User: The target is a MarR family transcriptional regulator from Flavobacteriia: MHHSMNDVIGKIFFDLSKEYVAQVTDRLQHLDIERHYYALYLLDRAESTLTQSELSELLEVDKVAVVRLVDYLTEAGYVKRKVDDHDRRKQHVILQPKAEEVLPEIREAFSKANENLLEVLNEKDKKDFLRIAARIRDFYEENPLHRIKVNMNYKRVKV

The starting design is a 63-residue minibinder: SVRDDFDKLLEEAKGLDSFSALAEMLAIIRKYQAGKSPEKAEEVYDIAYQYFLKLGEVLRNKQ

Predicted complex (target, then binder):
Amino acid sequence: MHHSMNDVIGKIFFDLSKEYVAQVTDRLQHLDIERHYYALYLLDRAESTLTQSELSELLEVDKVAVVRLVDYLTEAGYVKRKVDDHDRRKQHVILQPKAEEVLPEIREAFSKANENLLEVLNEKDKKDFLRIAARIRDFYEENPLHRIKVNMNYKRVKV
Amino acid sequence: SVRDDFDKLLEEAKGLDSFSALAEMLAIIRKYQAGKSPEKAEEVYDIAYQYFLKLGEVLRNKQ
């Protein structure tokens, strides 16, 4: 008799999120980057070098947090900062050769987690799931005020 | 305690991207489930779910 827990969409998201993150992190535990795999992943996927401010926006973390993250990756040898040629207040985060050595593993970990999460689905259901999920995601990206209002109402009711 | 660790995570989550925050949550779950009976392990997981909901609010308040 488990259908009540399986009917709660938030619990489904929790279960799936935990599984996805575990599949990525279990493959990457041997790397010495304190779970900053996603930051390196984003830097690698960017079409051009990202500034610290742009990385902060993509990661949705504040300025202090991104400075600490980039400091850690710099000390570990994965990135370096380079001042923008035209604006000295902008600092680009540049992947270093050490990052290039581990990025294939990081890409593989995310790719495998994506495949494994959906492996139970046939090809039609995979396409439907991705299309439906993307439509939901795109709605909230196009309408950010909806995201904030829903979460704030939930928090107020708890007290 | 498991709640103390999750409370600390919520305080620090303002500086974490959502992947990293979930990775920390997983680490706490595993820490407190280790060696426990299925009953106790489920209790840890139920607590984690409540903190997952709170974490979602913390992460969205960055905007």
């Amino acid at each position: 008799m488990h259908h009540s827990m399986n009917d709660v969409i938030g619990k489904i998201f929790f279960d799936l999120s935990k599984e996805y993150v575990a599949q990525v992190t279990d493959r990457l535990q041997h790397l010495d980057i304190e779970r900053h795999y996603y930051a390196l992943y984003l830097l690698d996927r960017a079409e051009s070098t990202l500034t610290q401010s742009e990385l902060s926006e993509l990661l949705e973390v504040d300025k202090v947090a991104v400075v600490r993250l980039v400091d850690y990756l710099t000390e570990a040898g994965y990135v370096k900062r380079k001042v923008d040629d035209h604006d000295r207040r902008k600092q680009h985060v540049i992947l270093q050769p050490k990052a290039e050595e581990v990025l294939p593993e990081i890409r593989e970990a995310f790719s495998k987690a994506n495949e494994n999460l959906l492996e139970v689905l046939n090809e039609k259901d995979k396409k439907d799931f991705l299309r439906i999920a993307a439509r939901i995601r795109d709605f909230y990206e196009e309408n950010p005020l909806h995201r904030i209002k829903v979460n704030m109402n939930y928090k107020r009711v708890k007290v | 305690s498991v709640r103390d660790d999750f409370d600390k995570l919520l305080e620090e989550a303002k500086g974490l991207d959502s992947f990293s925050a979930l990775a920390e949550m997983l680490a706490i779950i595993r820490k407190y489930q280790a060696g426990k009976s299925p009953e106790k392990a489920e209790e840890v997981y139920d607590i984690a779910y409540q903190y997952f909901l709170k974490l979602g609010e913390v992460l969205r308040n960055k905007q």

How does it sit on the target?

Advisor: Mainly through its second and third helices. On helix 2, Phe19 nestles against a largely hydrophobic target patch, while Glu24 and Arg30 pair with target Arg35 and Asp26. On helix 3, Tyr45, Tyr49 and Phe52 gather around target Phe14. All structures and outcomes here are computed predictions about the interface, not measurements.

User: With that design as the baseline, what do the binder edits Leu26Met and Phe52Gly do?

Advisor: Predicted binding is far weaker. Leu26 lies against target Lys18 and Ala22, and Phe52 against target Phe13 and Phe14, but the mutant cannot be placed reliably. Glycine removes the ring and tends to destabilize helices, a plausible cause, though neither edit is isolated.

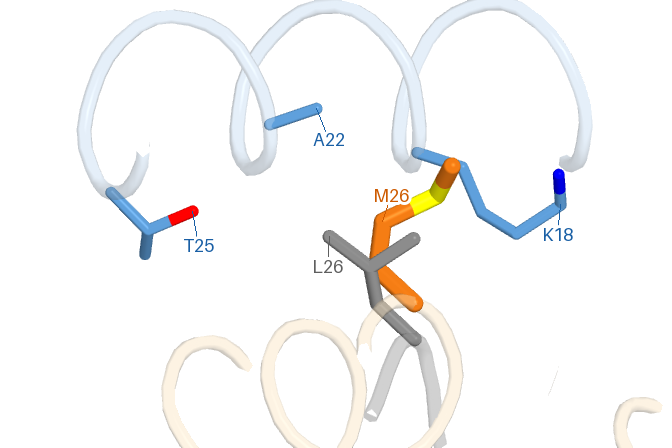
Leu26Met near target Lys18, Ala22 and Thr25, with the old side chain gray, the new one orange and target residues blue. Here and below, any dashes link polar atoms that lie close in one sampled model; the text goes by what most predictions agree on, which may be fewer bonds.

User: What about Glu24Arg, Lys54Val and Lys62Leu?

Advisor: The mutant ranks worse. Arg24 turns a salt bridge with target Arg35 into a meeting of positive charges, and loop residue 62 loses its hydrogen bond to the backbone of target Glu60. The pose shifts, and these losses probably outweigh Val54's new contact with target Val157.

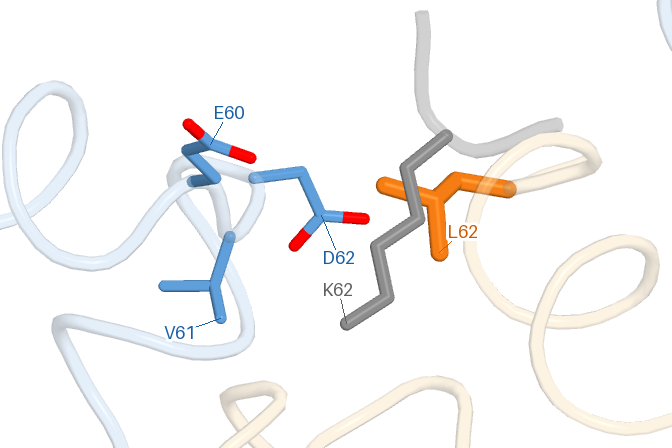
Lys62Leu beside target Glu60, Val61 and Asp62.

User: And Tyr45Gln with Arg60Gly, both on helix 3?

Advisor: Computed binding is about the same, so the baseline stays. Gln45 hydrogen-bonds to target Lys18, replacing tyrosine's broad packing and its bond to target Asp15. Gly60 gives up most contact with target Arg147 but removes a like-charge pairing, so gains and losses may cancel.

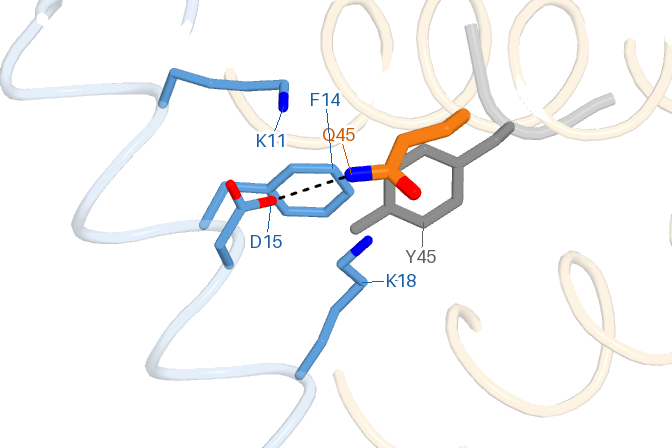
Tyr45Gln among target Lys11, Phe14, Asp15 and Lys18.

User: How do Asp17His and Arg60Tyr fare?

Advisor: They underperform in silico. In its loop, His17 keeps target Leu59 and adds target Tyr38, while position 60 moves from target Arg147 to His146. The contacts do not explain the decline.

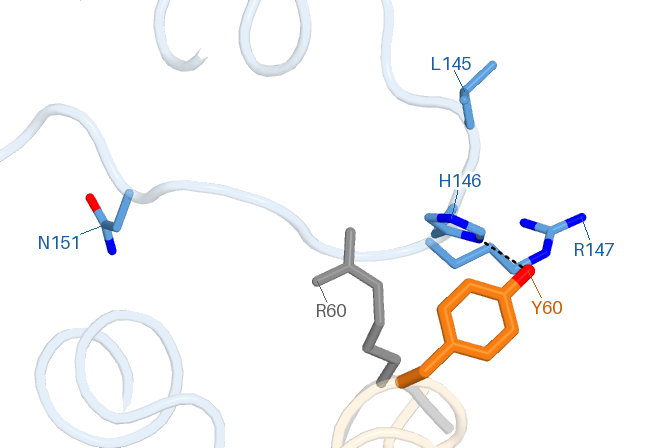
Arg60Tyr near target His146 and Arg147.

User: What happens with Phe52Leu and Arg60Thr?

Advisor: Computed binding goes down sharply. The original residues meet target Phe13, Phe14 and Arg147, whereas the mutant has no dependable pose. Since an earlier mutant loses Arg60 without evident cost, the likelier problem is that leucine, though hydrophobic, cannot replace a flat ring against two aromatic partners.

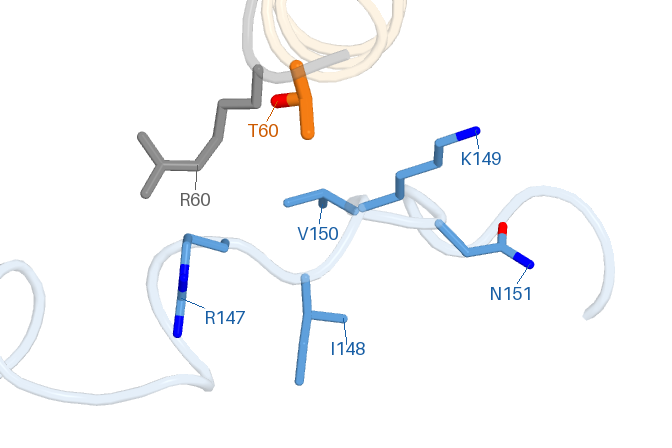
Arg60Thr alongside the target stretch from Arg147 to Asn151.

User: And Arg3Tyr with Tyr45Asp?

Advisor: Predicted binding is stronger, and this mutant becomes the baseline. The pose shifts. On helix 1, where Arg3 has no lasting partner, Tyr3 lies against target Tyr154 and Arg156 and hydrogen-bonds to the target backbone from Lys155 to Val157. Asp45 trades aromatic packing for salt bridges with target Lys11 and Lys18, which may offset the nearby negative charge of target Asp15. Either edit could be responsible.

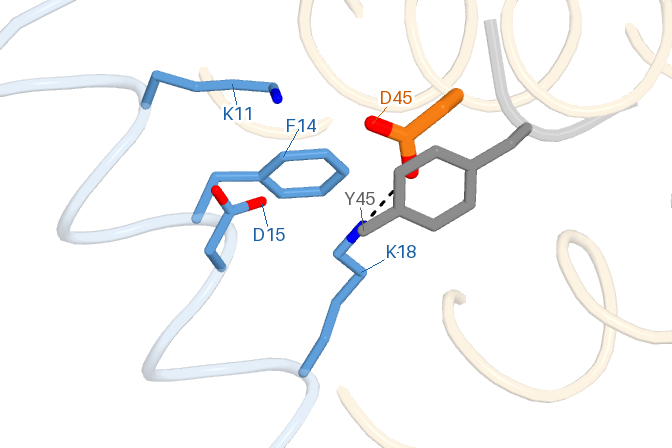
Tyr45Asp with target Lys11, Phe14, Asp15 and Lys18.

User: From there, what do Tyr49Glu and Lys54Val do?

Advisor: The mutant ranks far worse. Glu49 still touches target Lys11 and Phe14 but loses target Gly10 and a backbone hydrogen bond, and binder Asp45 loses its bridge to target Lys11. Val54 keeps target Met152 and adds Tyr154, so suspicion falls more on replacing the ring at 49 with a charge.

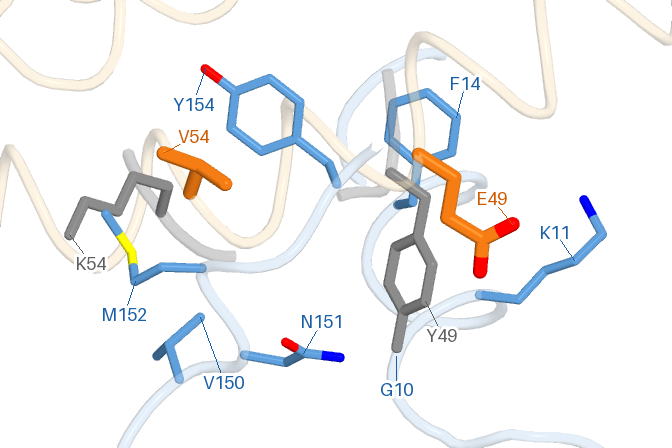
Tyr49Glu and Lys54Val near target Gly10, Lys11, Phe14, Met152 and Tyr154.

User: What about Tyr3Ile, Phe19Lys and Val44Asp?

Advisor: They are predicted to impair binding severely, and no trustworthy pose emerges. In the baseline, Tyr3 and Val44 touch the target's C-terminal tail, and Phe19 sits among target Val21, Val24, Thr25, Tyr38 and Phe110. Burying lysine there would probably be costly, but all three edits may contribute.

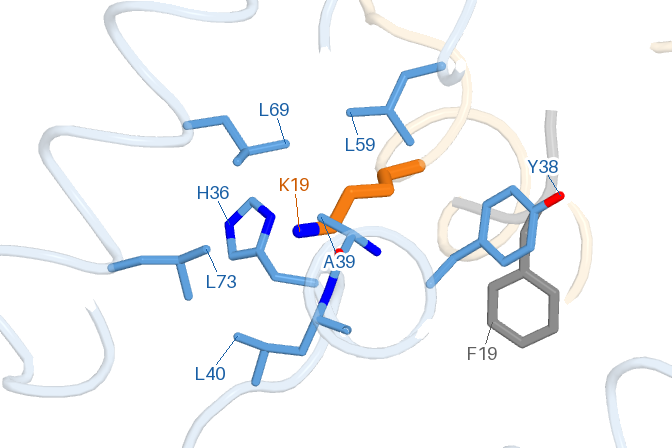
Phe19Lys, laid onto the earlier design's pose, near target Tyr38, Leu40 and Leu59.

User: And Ala23His with Arg60Glu?

Advisor: Predicted binding is weaker. His23 rests more fully on target Thr25 than alanine does. Glu60 might be expected to pair with target Arg147, but it loses that contact and only grazes target His146 and Ile148. Opposite charges do not guarantee a salt bridge.

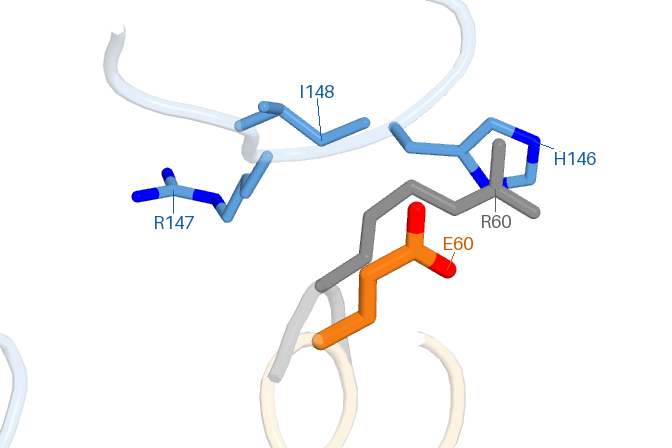
Arg60Glu near target His146, Arg147 and Ile148.

User: How do Ser20Gly and Lys36Asp compare?

Advisor: They rank about level with the baseline and are not kept. Gly20 loses serine's hydrogen bond to the backbone of target Arg35, loop residue 36 loses a faint touch on target Val159, and the pose shifts. Neither contact appears essential.

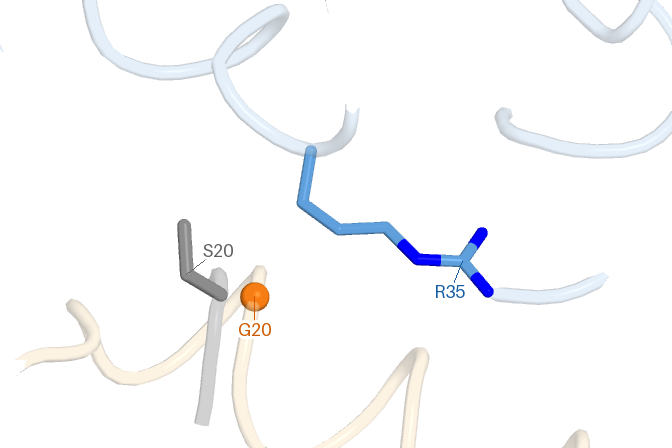
Ser20Gly beside target Arg35.

User: What do Asp45Leu, Gln50Asn and Phe52Gln do?

Advisor: Computed binding drops steeply, with no reliable placement on the target. Leucine cannot form Asp45's salt bridges, asparagine shortens a side chain that reaches target Tyr154, and glutamine offers target Phe13 and Phe14 a polar amide. This fits a need for a ring at 52 without proving it.

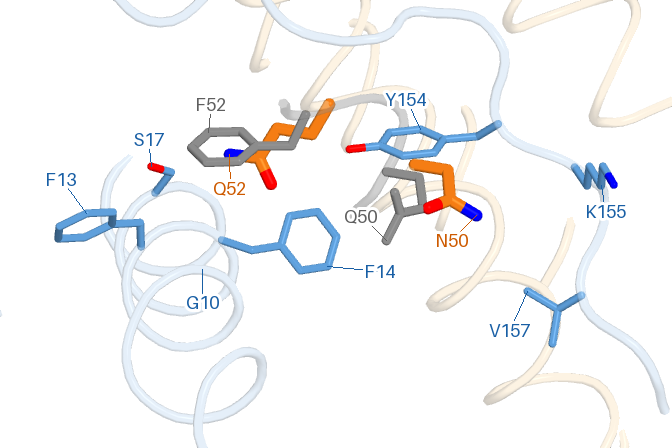
Phe52Gln and Gln50Asn near target Phe13, Phe14 and Tyr154.

User: And Glu43Asn with Tyr51Glu?

Advisor: Predicted binding is essentially unchanged, and the baseline stands. Both original residues only brush the target's tail. Asn43 loses that touch, while Glu51 gains a salt bridge with target Arg156. Binder Lys54 also comes near that arginine, and their repulsion may cancel any benefit.

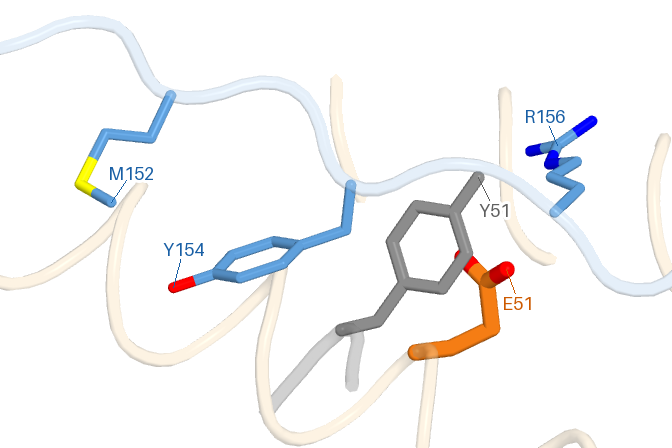
Tyr51Glu with target Met152, Tyr154 and Arg156.

User: What about Phe19Ala and Lys62Ile?

Advisor: This mutant underperforms in silico. Of the patch that Phe19 covers, little Ala19 reaches only target Tyr38. Ile62 also loses the hydrogen bond to the backbone of target Glu60, which a hydrocarbon side chain cannot make. Either loss could matter.

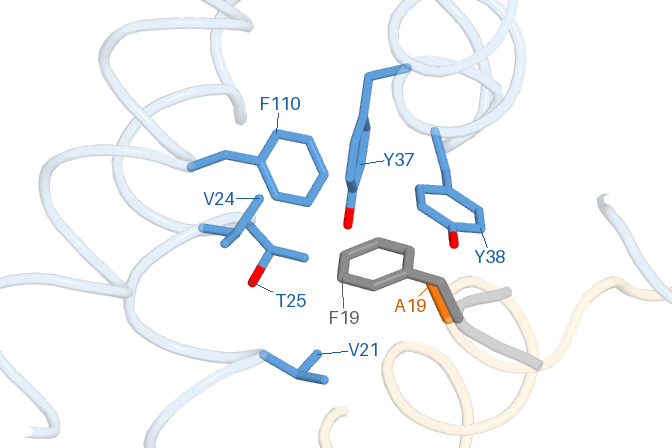
Phe19Ala among target Val21, Val24, Thr25, Tyr38 and Phe110.

User: How do Tyr3Arg, Phe52Tyr and Lys62Arg fare?

Advisor: Computed binding holds roughly steady, so none is carried forward. In a shifted pose, Tyr52 keeps target Phe14 but not Phe13, and Arg62 preserves the bond to target Glu60. Arg3 gives up tyrosine's contacts with the tail, hinting that Asp45 matters more to the earlier gain, although the accompanying edits cloud the comparison.

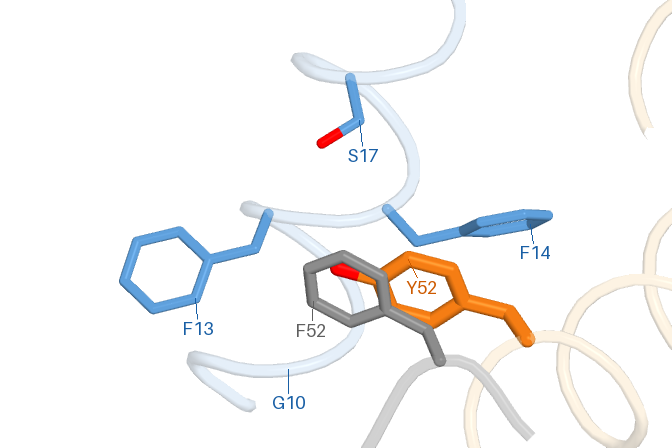
Phe52Tyr near target Gly10, Phe13, Phe14 and Ser17.

User: And Lys14Met, Tyr49Asn and Lys54Arg?

Advisor: Predicted binding is much weaker. Binder position 14 stays marginal, and 54 keeps target Met152. Asn49 retains only target Phe14, losing Gly10 and Lys11, and binder Asp45 again loses its bridge to target Lys11. A small polar residue seems a poor substitute for the ring.

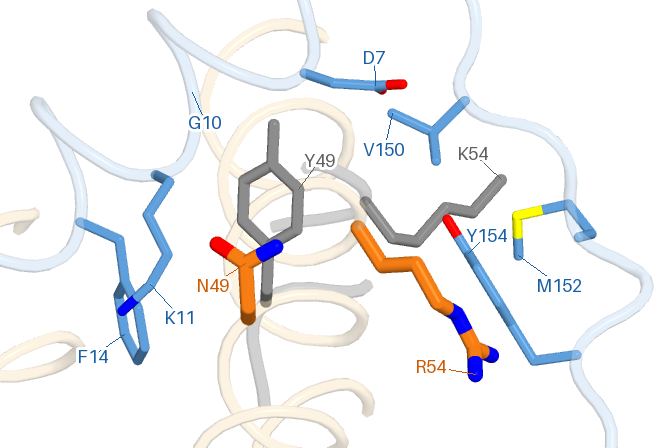
Tyr49Asn and Lys54Arg near target Gly10, Lys11, Phe14 and Met152.

User: What happens with Ala23Val and Tyr49Phe?

Advisor: The pair outperforms the baseline in silico and replaces it. Where alanine only skims the surface, Val23 fits against target Val21, Thr25 and Arg35, perhaps filling spare room. Nearby, binder Leu16 gains target Arg35 and binder Phe19 loses target Thr25. Phe49 still covers target Gly10, Lys11 and Phe14 without tyrosine's hydrogen bond, suggesting that the ring matters more than the hydroxyl. The credit cannot be divided between the edits.

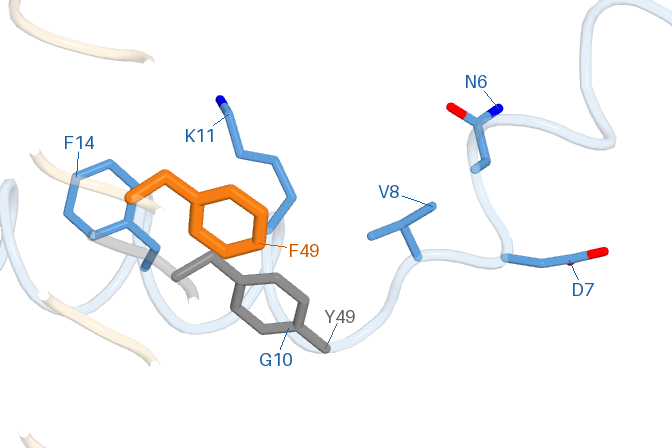
Tyr49Phe beside target Gly10, Lys11 and Phe14.

User: What about Leu22Ile and Glu24Ala, on helix 2?

Advisor: Computed binding goes down. Ile22 keeps target Val21 and adds Ser17, but Ala24 loses the salt bridge and nearly all contact with target Arg35. The missing negative charge is the likelier cause, consistent with the mutant carrying Glu24Arg.

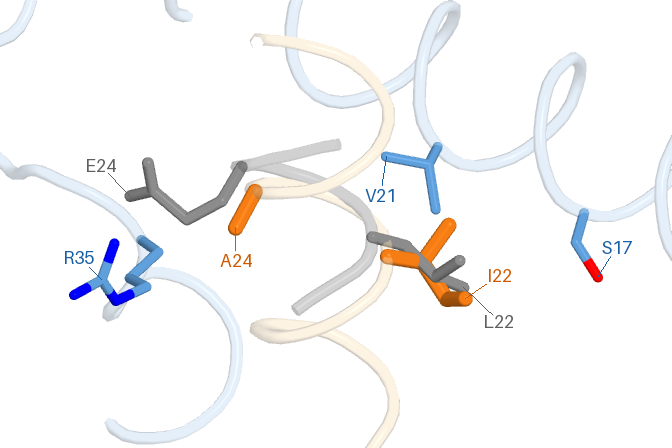
Leu22Ile and Glu24Ala with target Ser17, Val21 and Arg35.

User: And Lys40Glu with Ala41Lys?

Advisor: The mutant ranks about the same and is not adopted. Neither helix 3 position steadily touches the target, before or after. Binder Asp45 loses its bridge to target Lys11 here too, so that loss alone probably does not explain the large drops with Glu49 and Asn49.

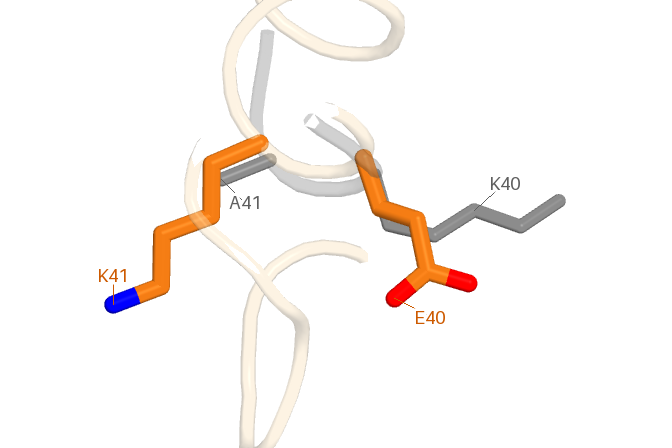
Lys40Glu and Ala41Lys, with no target residue close enough to draw.

User: What do Glu24Asp, Met25Leu and Glu42Gln do?

Advisor: They are predicted to improve binding, and all three join the baseline. The shorter Asp24 keeps the salt bridge with target Arg35, Leu25 grazes target Phe14 as methionine does, and position 42 stays off the interface. Binder Phe52 gains target Ser17, which may reflect a closer fit, but the contacts do not single out a cause.

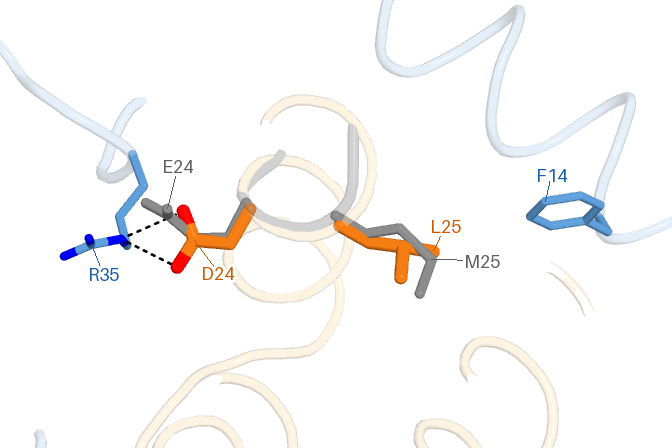
Glu24Asp and Met25Leu near target Arg35 and Phe14.

User: Which design ranks best overall?

Advisor: That mutant, which ranks far better than the start and has a confidently predicted interface. It carries Arg3Tyr, Ala23Val, Glu24Asp, Met25Leu, Glu42Gln, Tyr45Asp and Tyr49Phe.

Its sequence is: SVYDDFDKLLEEAKGLDSFSALVDLLAIIRKYQAGKSPEKAQEVDDIAFQYFLKLGEVLRNKQ

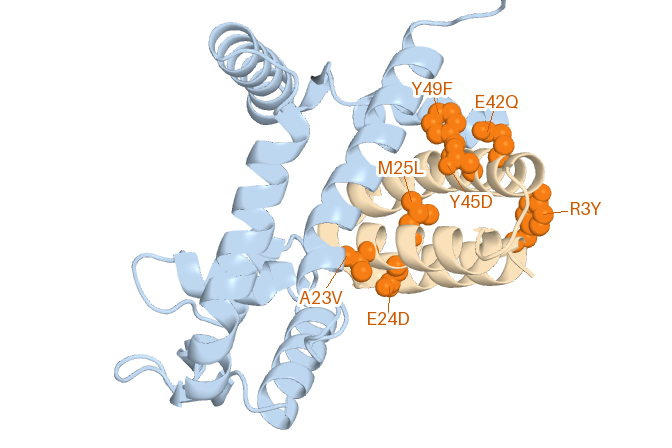
The whole final complex, with the target pale blue, the binder pale orange and side chains that differ from the start as orange spheres.

User: So what does this target want from a binder?

Advisor: The predictions favor aromatic rings at binder positions 49 and 52, around target Phe14. The best design has phenylalanine at both, and tyrosine appears tolerated. On helix 2, they favor a large hydrophobic residue at 19, against target Val21, Val24, Tyr38 and Phe110, with a compact one such as valine at 23.

Around that core, they favor an acid at 24 for target Arg35, aspartate at 45 between target Lys11 and Lys18, and lysine or arginine at 62 for the backbone of target Glu60. Tyr3's contacts with the tail seem optional and do not persist in the best design.

They disfavor nonaromatic residues at 49 or 52, a small or charged residue at 19, losing the acid at 24, and hydrocarbon side chains at 62. Because every mutant combines edits, each of these preferences remains an inference.